Target, a DUF1573 domain-containing protein from Bacteroidia: MRTFSLLLIALFVGSFTFAQDEPGPVISFDRELHDYGTILTDNVPEGKLTFFVYNTGTEPLVLSNVRACCGTRVNDYTKEPVAPADTGFVEVEFRIVPRPHRIRRTVTIQSNAVNRQTAILRIQGEVTEPESTEILQED

Starting minibinder: PEYIGHLARPFKENIVLEASFFYDEDEEEILVDQSLIKYDENGNKVFLNGDYNDYYYENFSYDDIEKLYEIIDEMVEEMEDYYYEYIAQ

The two are predicted to dock like this:
């Protein structure tokens, strides 16, 4: 009777072995959207951002390609493998002009992550003129 | 995010905007990975990405850069229509 119970436990251990999650590097970020919200033309922030890259998986994460376009520069990113439970980074820079316009920029990150091999980070905001006079709004 | 397509549009003389589009199910949004390509006098491609940041501000007005992002908005709208008509269940 007791020996059969030990055999059943061994079968459950075998079952758990067969149902294991697939190990691998898993990429995540401190944020996938950086939203400036409303920026006033007389108080424009510096357009330099750092995104932190987390490896929440079980194997080293390698950023194979980090790119941006159209006036956004990739200043630096973690070139070394990011160990499990460790943190890398991507730093970008662009100009925020002091004129009314929308900010819409992207940063593309390719890696060996098993959850997604291509990640796209977004940067948004709206640059607007401040109210320059006491505005008599129409009711 | 899932790759859903690719578009290209002229931007200026000898300059083309190329973009790859992805759908993010969690945010229900189209994401864009774009490149600006300049064709030189011999027809060779120059990718105006990364290290060409100063090129944009030396060669484009701020109005030109805003127009570039308007073209991207139009392409996103086109890809949204395509996604819902031909890909989404």
């Amino acid at each position: 009777m007791r020996t059969f119970s030990l055999l059943l436990i061994a079968l459950f251990v075998g079952s758990f072995t067969f149902a294991q999650d697939e190990p691998g590097p898993v990429i995540s970020f401190d944020r996938e959207l950086h939203d400036y919200g409303t920026i006033l033309t007389d108080n424009v922030p510096e357009g330099k951002l750092t995104f932190f890259v987390y490896n929440t998986g079980t194997e080293p994460l390698v950023l194979s390609n980090v790119r941006a376009c159209c006036g956004t520069r990739v200043n630096d990113y973690t070139k070394e493998p990011v160990a499990p439970a460790d943190t890398g980074f991507v730093e970008v820079e662009f100009r925020i002009v002091p004129r009314p316009h929308r900010i819409r920029r992207t940063v593309t990150i390719q890696s060996n992550a098993v959850n997604r091999q291509t990640a796209i980070l977004r940067i948004q905001g709206e640059v607007t003129e401040p109210e320059s006079t006491e505005i008599l709004q129409e009711d | 995010p899932e790759y859903i397509g690719h578009l290209a549009r002229p931007f200026k003389e000898n300059i083309v905007l190329e973009a790859s589009f992805f759908y993010d199910e969690d945010e229900e949004e189209i994401l864009v990975d774009q490149s600006l390509i300049k064709y030189d006098e011999n027809g060779n491609k120059v990718f105006l990405n990364g290290d060409y940041n100063d090129y944009y501000y030396e060669n484009f007005s701020y109005d030109d850069i805003e127009k570039l992002y308007e073209i991207i908005d139009e392409m996103v709208e086109e890809m949204e229509d395509y996604y819902y008509e031909y890909i989404a269940q």

All structures and binding effects here are computed estimates, untested by experiment.

## Mutant 1: L68I/Y69D

The binder's L68 and Y69 both rest on the target's C70; Y69 also hydrogen-bonds to that backbone and lies against target R104. Does L68I/Y69D hold onto the target as well as the starting design?

Result: Yes, and it is predicted to hold better, becoming the running best. The binder repositions, with I68 still on target C70. D69 hydrogen-bonds to target H101 and forms a salt bridge with R105. An acid plausibly suits this arginine-rich surface, though neither mutation is tested alone.

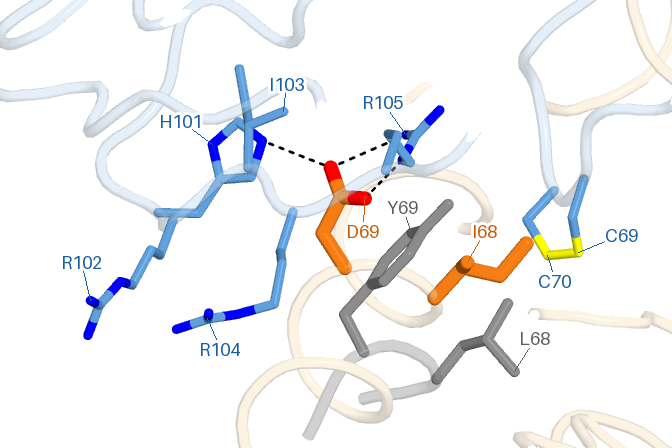
L68I/Y69D near target C70, H101, R104 and R105, with old side chains gray, new ones orange and target residues blue. Throughout, dashed lines are the polar contacts of just the one model drawn; a bond that most other predictions lack is treated as absent in the text.

## Mutant 2: G50V/I72Y

The binder's loop residue G50 grazes target R67 and A68, while its helical I72 leans on target R104. How should G50V/I72Y affect complex formation?

Result: Complex formation is predicted to be essentially unaffected, so the running best stays. V50 makes no lasting contact, and Y72 lies against target C69 and C70. The new packing may simply offset what is lost.

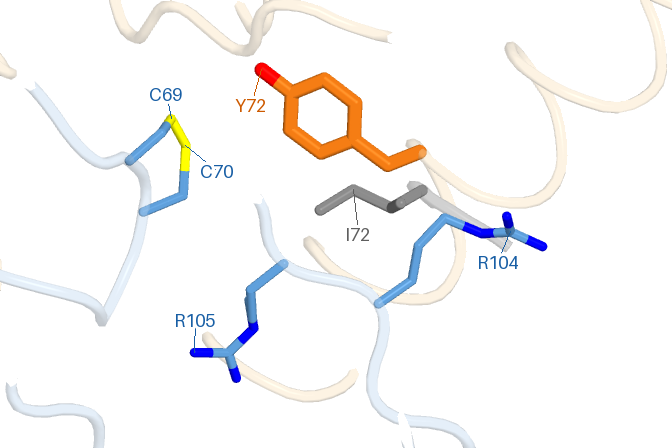
I72Y with target C69, C70, R104 and R105.

## Mutant 3: E29M/N53Y

The binder's E29 forms a salt bridge with target R122, and its N53 hydrogen-bonds to the backbone of target T72. Good or bad for binding: E29M/N53Y?

Result: Good, by prediction, and both mutations enter the running best. In a shifted pose, M29 lies along target R122, and Y53 spreads over target G71, R73, F94 and R95. The broad ring probably covers surface that asparagine cannot, although methionine may share the credit.

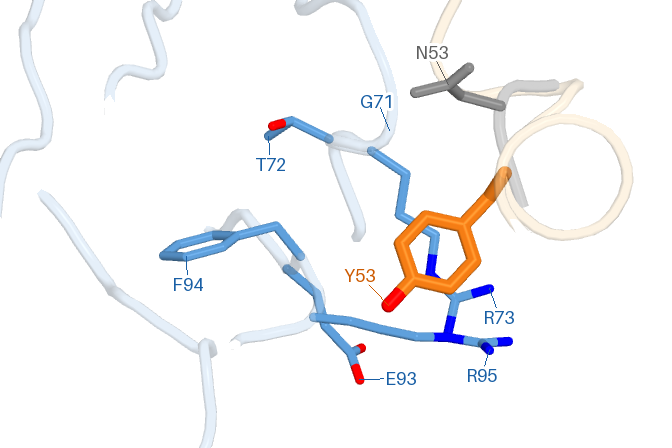
N53Y near target G71, R73, F94 and R95, with the old binder overlaid on the new pose.

## Mutant 4: M29F/L36Q

On the binder's third strand, M29 touches target R122 and L36 touches target C70. Does M29F/L36Q keep the running best's grip?

Result: No, its predicted grip is far weaker, and it is dropped. Both new residues keep the same partners, but binder P1 and F22 lose target R116 and T118, respectively. Polar glutamine may suit the cysteine poorly, or the rigid ring may disturb neighbouring contacts.

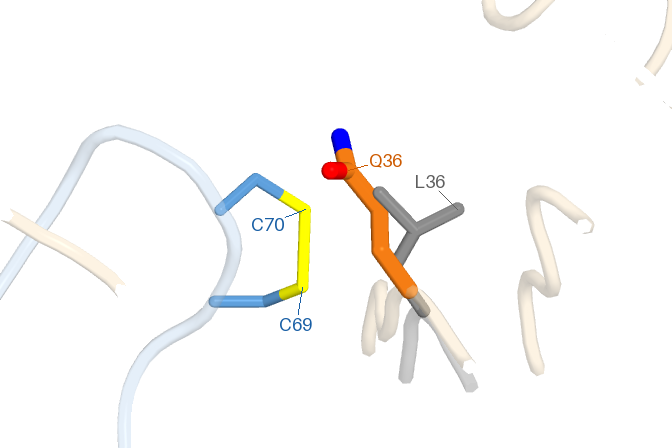
L36Q beside target C69 and C70.

## Mutant 5: F22W/Y57N/D73E

Binder F22 sits on target T118 and I120. Binder Y57 lies against target G71 and R95, hydrogen-bonding to their backbones and to R105. Binder D73 forms salt bridges with target R102 and R104. What does F22W/Y57N/D73E do to complex formation?

Result: Complex formation is predicted to be strongly disfavoured, and the running best stands. No reliable pose emerges, so the new contacts are unknown. Tryptophan may be too bulky, asparagine too short, or glutamate too long despite its unchanged charge.

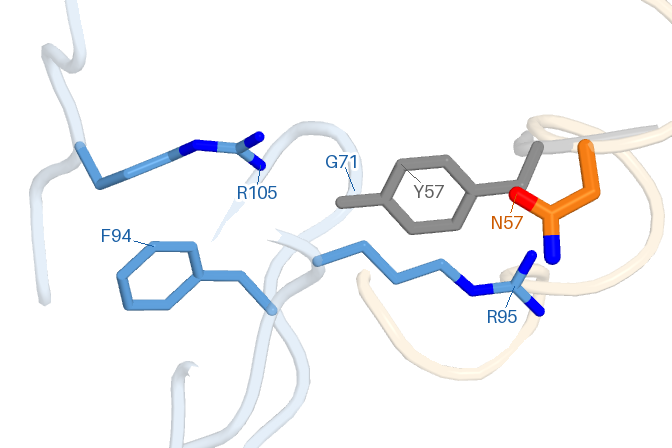
Y57N near target G71, F94, R95 and R105, with the mutant overlaid on the earlier pose.

## Mutant 6: S35V/L36Y/I72V

Binder S35 skims target C69 and C70, binder L36 rests on C70, and binder I72 just reaches target R104. Is S35V/L36Y/I72V good or bad for binding?

Result: Bad, in the model, so it is set aside. V35 settles against the target's cysteines, but Y36 and V72 find no consistent partner. The added packing apparently fails to repay the losses, which include binder Y53's contact with target R95.

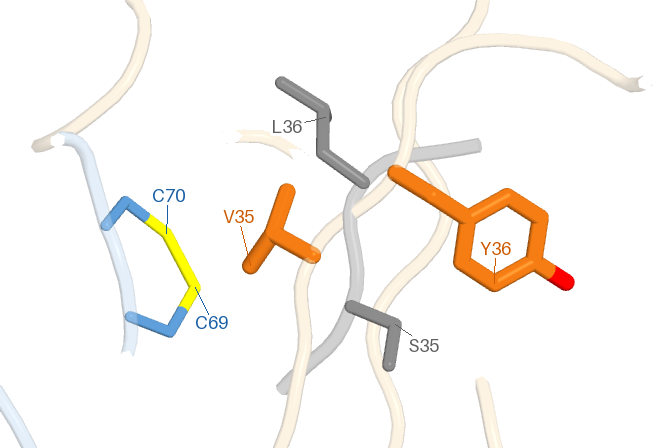
S35V/L36Y beside target C69 and C70.

## Mutant 7: M29F/I72M

Binder M29 lies along target R122, while binder I72 only brushes target R104. Does M29F/I72M hold on as well as the running best?

Result: No, it is expected to hold less well and is not kept. F29 stays on target R122, and M72 grazes target C69 and C70. As in mutant 4, binder F22 loses target T118, suggesting that flexible methionine fits position 29 better than a ring does.

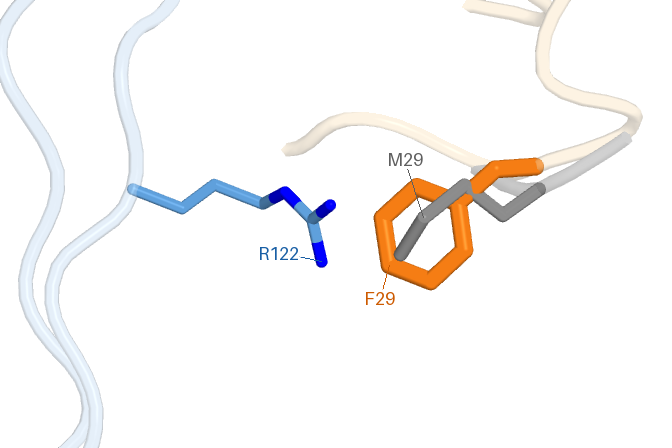
M29F beside target R122.

## Mutant 8: Y57F/D73R

Binder Y57 hydrogen-bonds to target R105 and the backbones of G71 and R95, while binder D73 pairs with target R102 and R104. Predict the effect of Y57F/D73R on complex formation.

Result: The complex is predicted to be heavily disfavoured, leaving the running best unchanged. The binder moves, placing F57 against target R73, E93 and R95 without the former hydrogen bonds. R73 of the binder has no stable contact, probably because the target's arginines repel it. Either mutation could account for the decline.

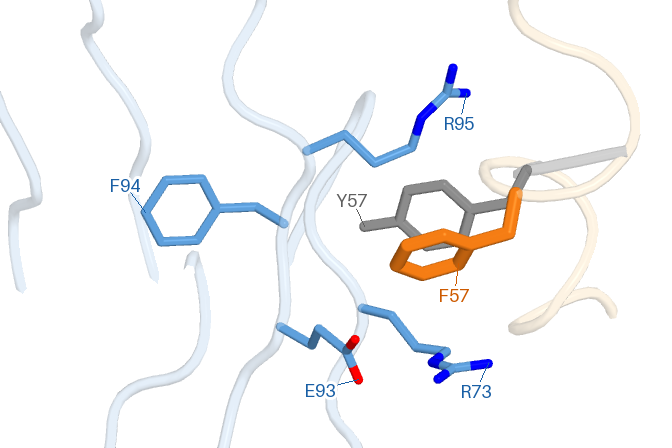
Y57F near target R73, E93, F94 and R95, with the old binder overlaid on the new pose.

## Mutant 9: Y53L/Y62R/D73Q

Binder Y53 covers target G71, R73, F94 and R95, and binder Y62 rests on target V97 and R99. Binder D73 bridges target R102 and R104. Good or bad for binding: Y53L/Y62R/D73Q?

Result: Very bad, by prediction, and it is discarded. The model cannot place the binder with confidence. Likely costs include the loss of both rings, a neutralized acid and a new positive charge near target R99.

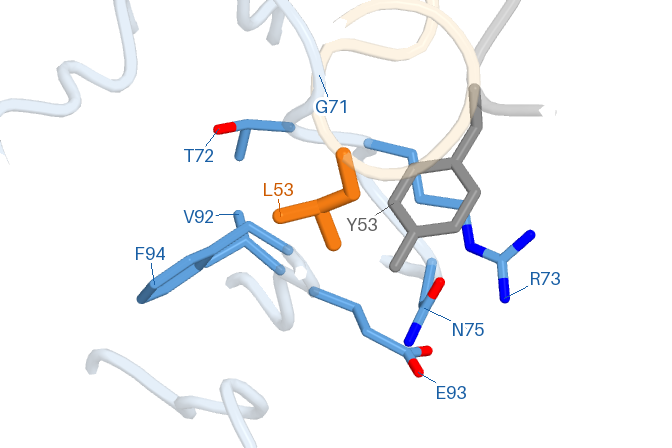
Y53L near target G71, T72, R73 and F94, with the mutant overlaid on the earlier pose.

## Mutant 10: L31D/Y53R/Y57P

Binder L31 meets target I120, while binder Y53 and Y57 both lie against target G71 and R95. Does L31D/Y53R/Y57P still hold the target as well?

Result: No, predicted binding is much weaker, and the running best remains. There is no trustworthy pose to inspect. Aspartate is a poor partner for isoleucine, arginine could be repelled by the target's arginines, and proline may break the binder's first helix.

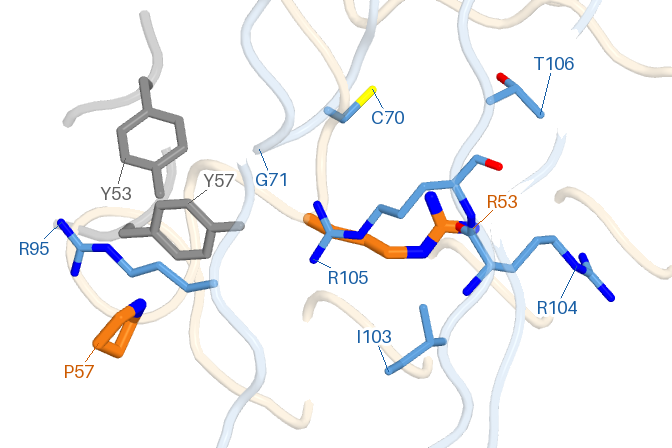
Y53R/Y57P near target C70, G71, R95 and R105, with the mutant overlaid on the earlier pose.

## Mutant 11: Y53G/D63W

Binder Y53 spans target G71, R73, F94 and R95, and binder D63 forms a salt bridge with target R99. How should complex formation respond to Y53G/D63W?

Result: It is predicted to be strongly disfavoured, so neither mutation is kept. The pose changes, G53 has no lasting contact, and W63 lies against target R99 without a charge pairing. Glycine probably leaves the tyrosine's patch uncovered and may also loosen the helix.

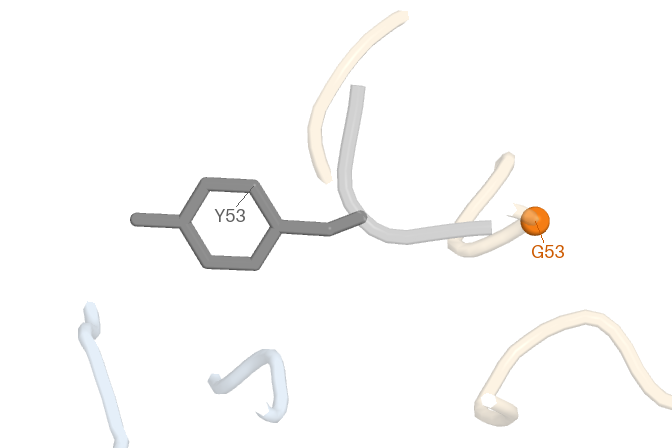
Y53G with the old binder overlaid on the new pose and no target residue near enough to draw.

## Mutant 12: E28D/N49D/Y56F

Binder E28 has no regular partner, and binder N49 grazes target A68. Binder Y56 rests on target C70 and G71 and hydrogen-bonds to the C70 backbone. Is E28D/N49D/Y56F good or bad for binding?

Result: Good, in the model, making this the running best. D28 remains out of contact, D49 skims target A68 and C69, and F56 keeps the packing without the hydrogen bond. Binder Q34 and S35 gain hydrogen bonds to target R67. The ring at 56 seems to matter more than its hydroxyl, but the gain cannot be assigned to one mutation.

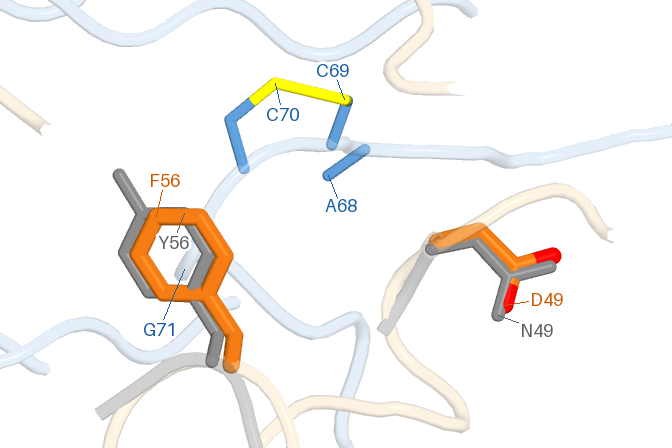
N49D/Y56F beside target A68, C69, C70 and G71.

## Mutant 13: M29D/Y53A/Y62L

Binder M29 touches target R122, binder Y53 now covers target G71, T72, R73 and F94, and binder Y62 meets target V97. Does M29D/Y53A/Y62L hold on as firmly as the running best?

Result: No, its computed hold is weaker, and it is dropped. In an altered pose, D29 forms a salt bridge with target R122 and L62 keeps target V97, but A53 loses contact. The salt bridge apparently cannot make up for the missing ring.

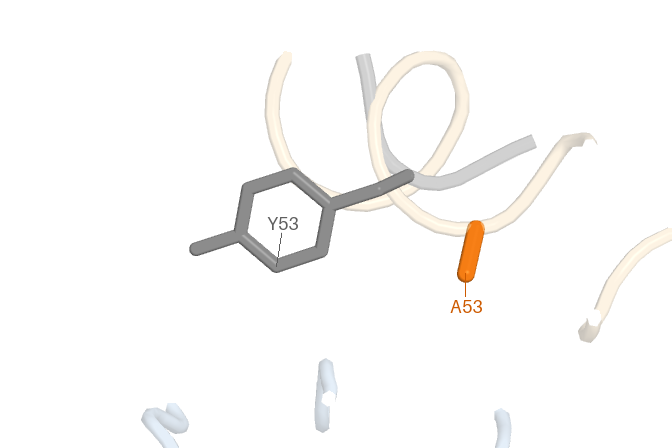
Y53A with the old binder overlaid on the new pose and no target residue within drawing range.

## Mutant 14: S20I/Y53D

Binder S20 has no consistent contact, whereas binder Y53 lies across target G71, T72, R73 and F94. Predict how S20I/Y53D affects complex formation.

Result: Complex formation is predicted to be disfavoured, and the running best stays. The binder shifts, I20 still has no partner, and D53 only brushes target A68, T72 and R73. Even near an arginine, negative charge seems a poor substitute for broad packing.

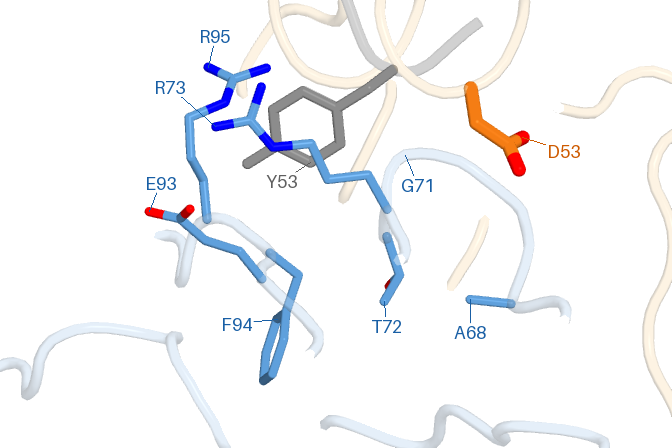
Y53D near target A68, G71, T72, R73 and F94.

## Mutant 15: P1F/F22W/F56K

Binder P1 touches target R116, binder F22 sits on target T118 and I120, and binder F56 rests on target C70 and G71. Good or bad for binding: P1F/F22W/F56K?

Result: Very bad, according to the prediction, and it is not kept. No dependable pose is found, as in mutant 5, which shares F22W. Tryptophan may crowd its site, though placing charged lysine against the target's cysteine and glycine could be equally costly.

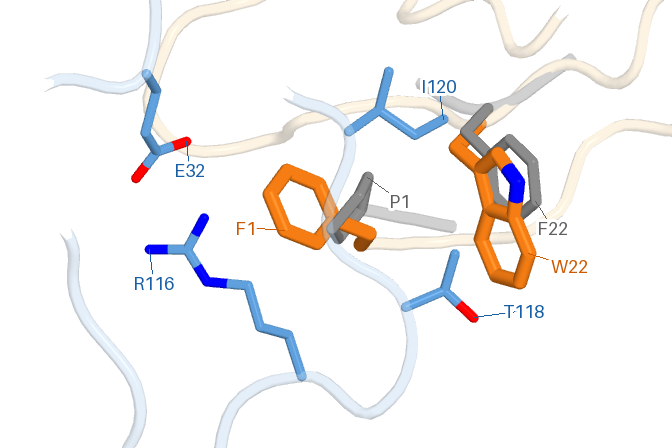
P1F/F22W near target E32, R116, T118 and I120, with the mutant overlaid on the earlier pose.

## Mutant 16: L48R/F56M/E70S

Binder L48 skims target C69 and C70, binder F56 lies on target C70 and G71, and binder E70 just reaches target R102. Does L48R/F56M/E70S retain the running best's hold?

Result: No, it is predicted to hold far less well and is discarded. The pose moves, and none of the new residues keeps a stable contact. Methionine may be unable to replace the flat ring, and the other mutations make the binder less negative against a positive surface.

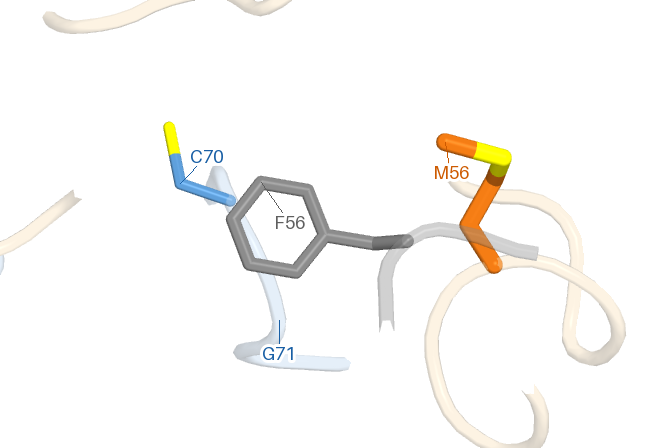
F56M beside target C70 and G71.

## What the predictions favor

The best design overall is mutant 12, carrying E28D/E29M/N49D/N53Y/Y56F/L68I/Y69D. It has a confidently modelled interface and is predicted to bind far better than the start.

Final sequence: PEYIGHLARPFKENIVLEASFFYDEDEDMILVDQSLIKYDENGNKVFLDGDYYDYFYENFSYDDIEKIDEIIDEMVEEMEDYYYEYIAQ

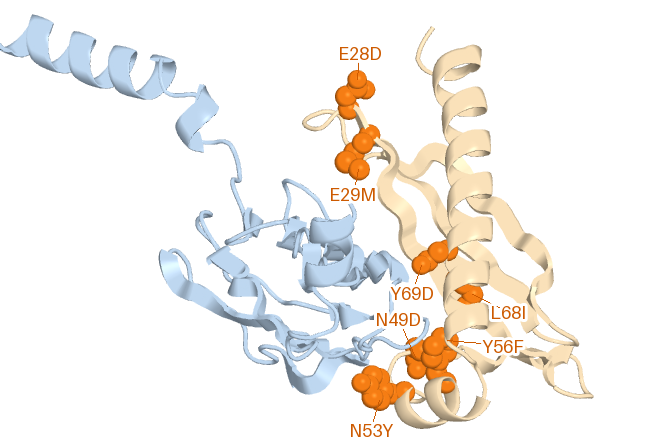
The final complex, with the target pale blue, the binder pale orange and side chains that differ from the start as orange spheres.

The predictions favor aromatic residues on the binder's first helix, covering target C70 to R73, F94 and R95. Tyrosine suits binder position 53, where every mutant that replaces it fares worse. Phenylalanine or tyrosine serves at 56, while tyrosine at 57 supplies both packing and hydrogen bonds.

The target's arginines favor acidic partners: binder D73 for target R102 and R104, binder D63 for target R99, and binder D33 for target R67, although D33 is never varied. Hydrophobic side chains complete the interface, with binder F22 and L31 on target I120, binder M29 along target R122, and binder Y62 on target V97.

The predictions argue against stripping the rings from binder positions 53, 56 and 57, replacing D73 even with glutamate, adding positive charge near the target's arginines, and introducing bulk through F22W or M29F. Every mutant combines mutations, so these preferences for individual positions remain inferences.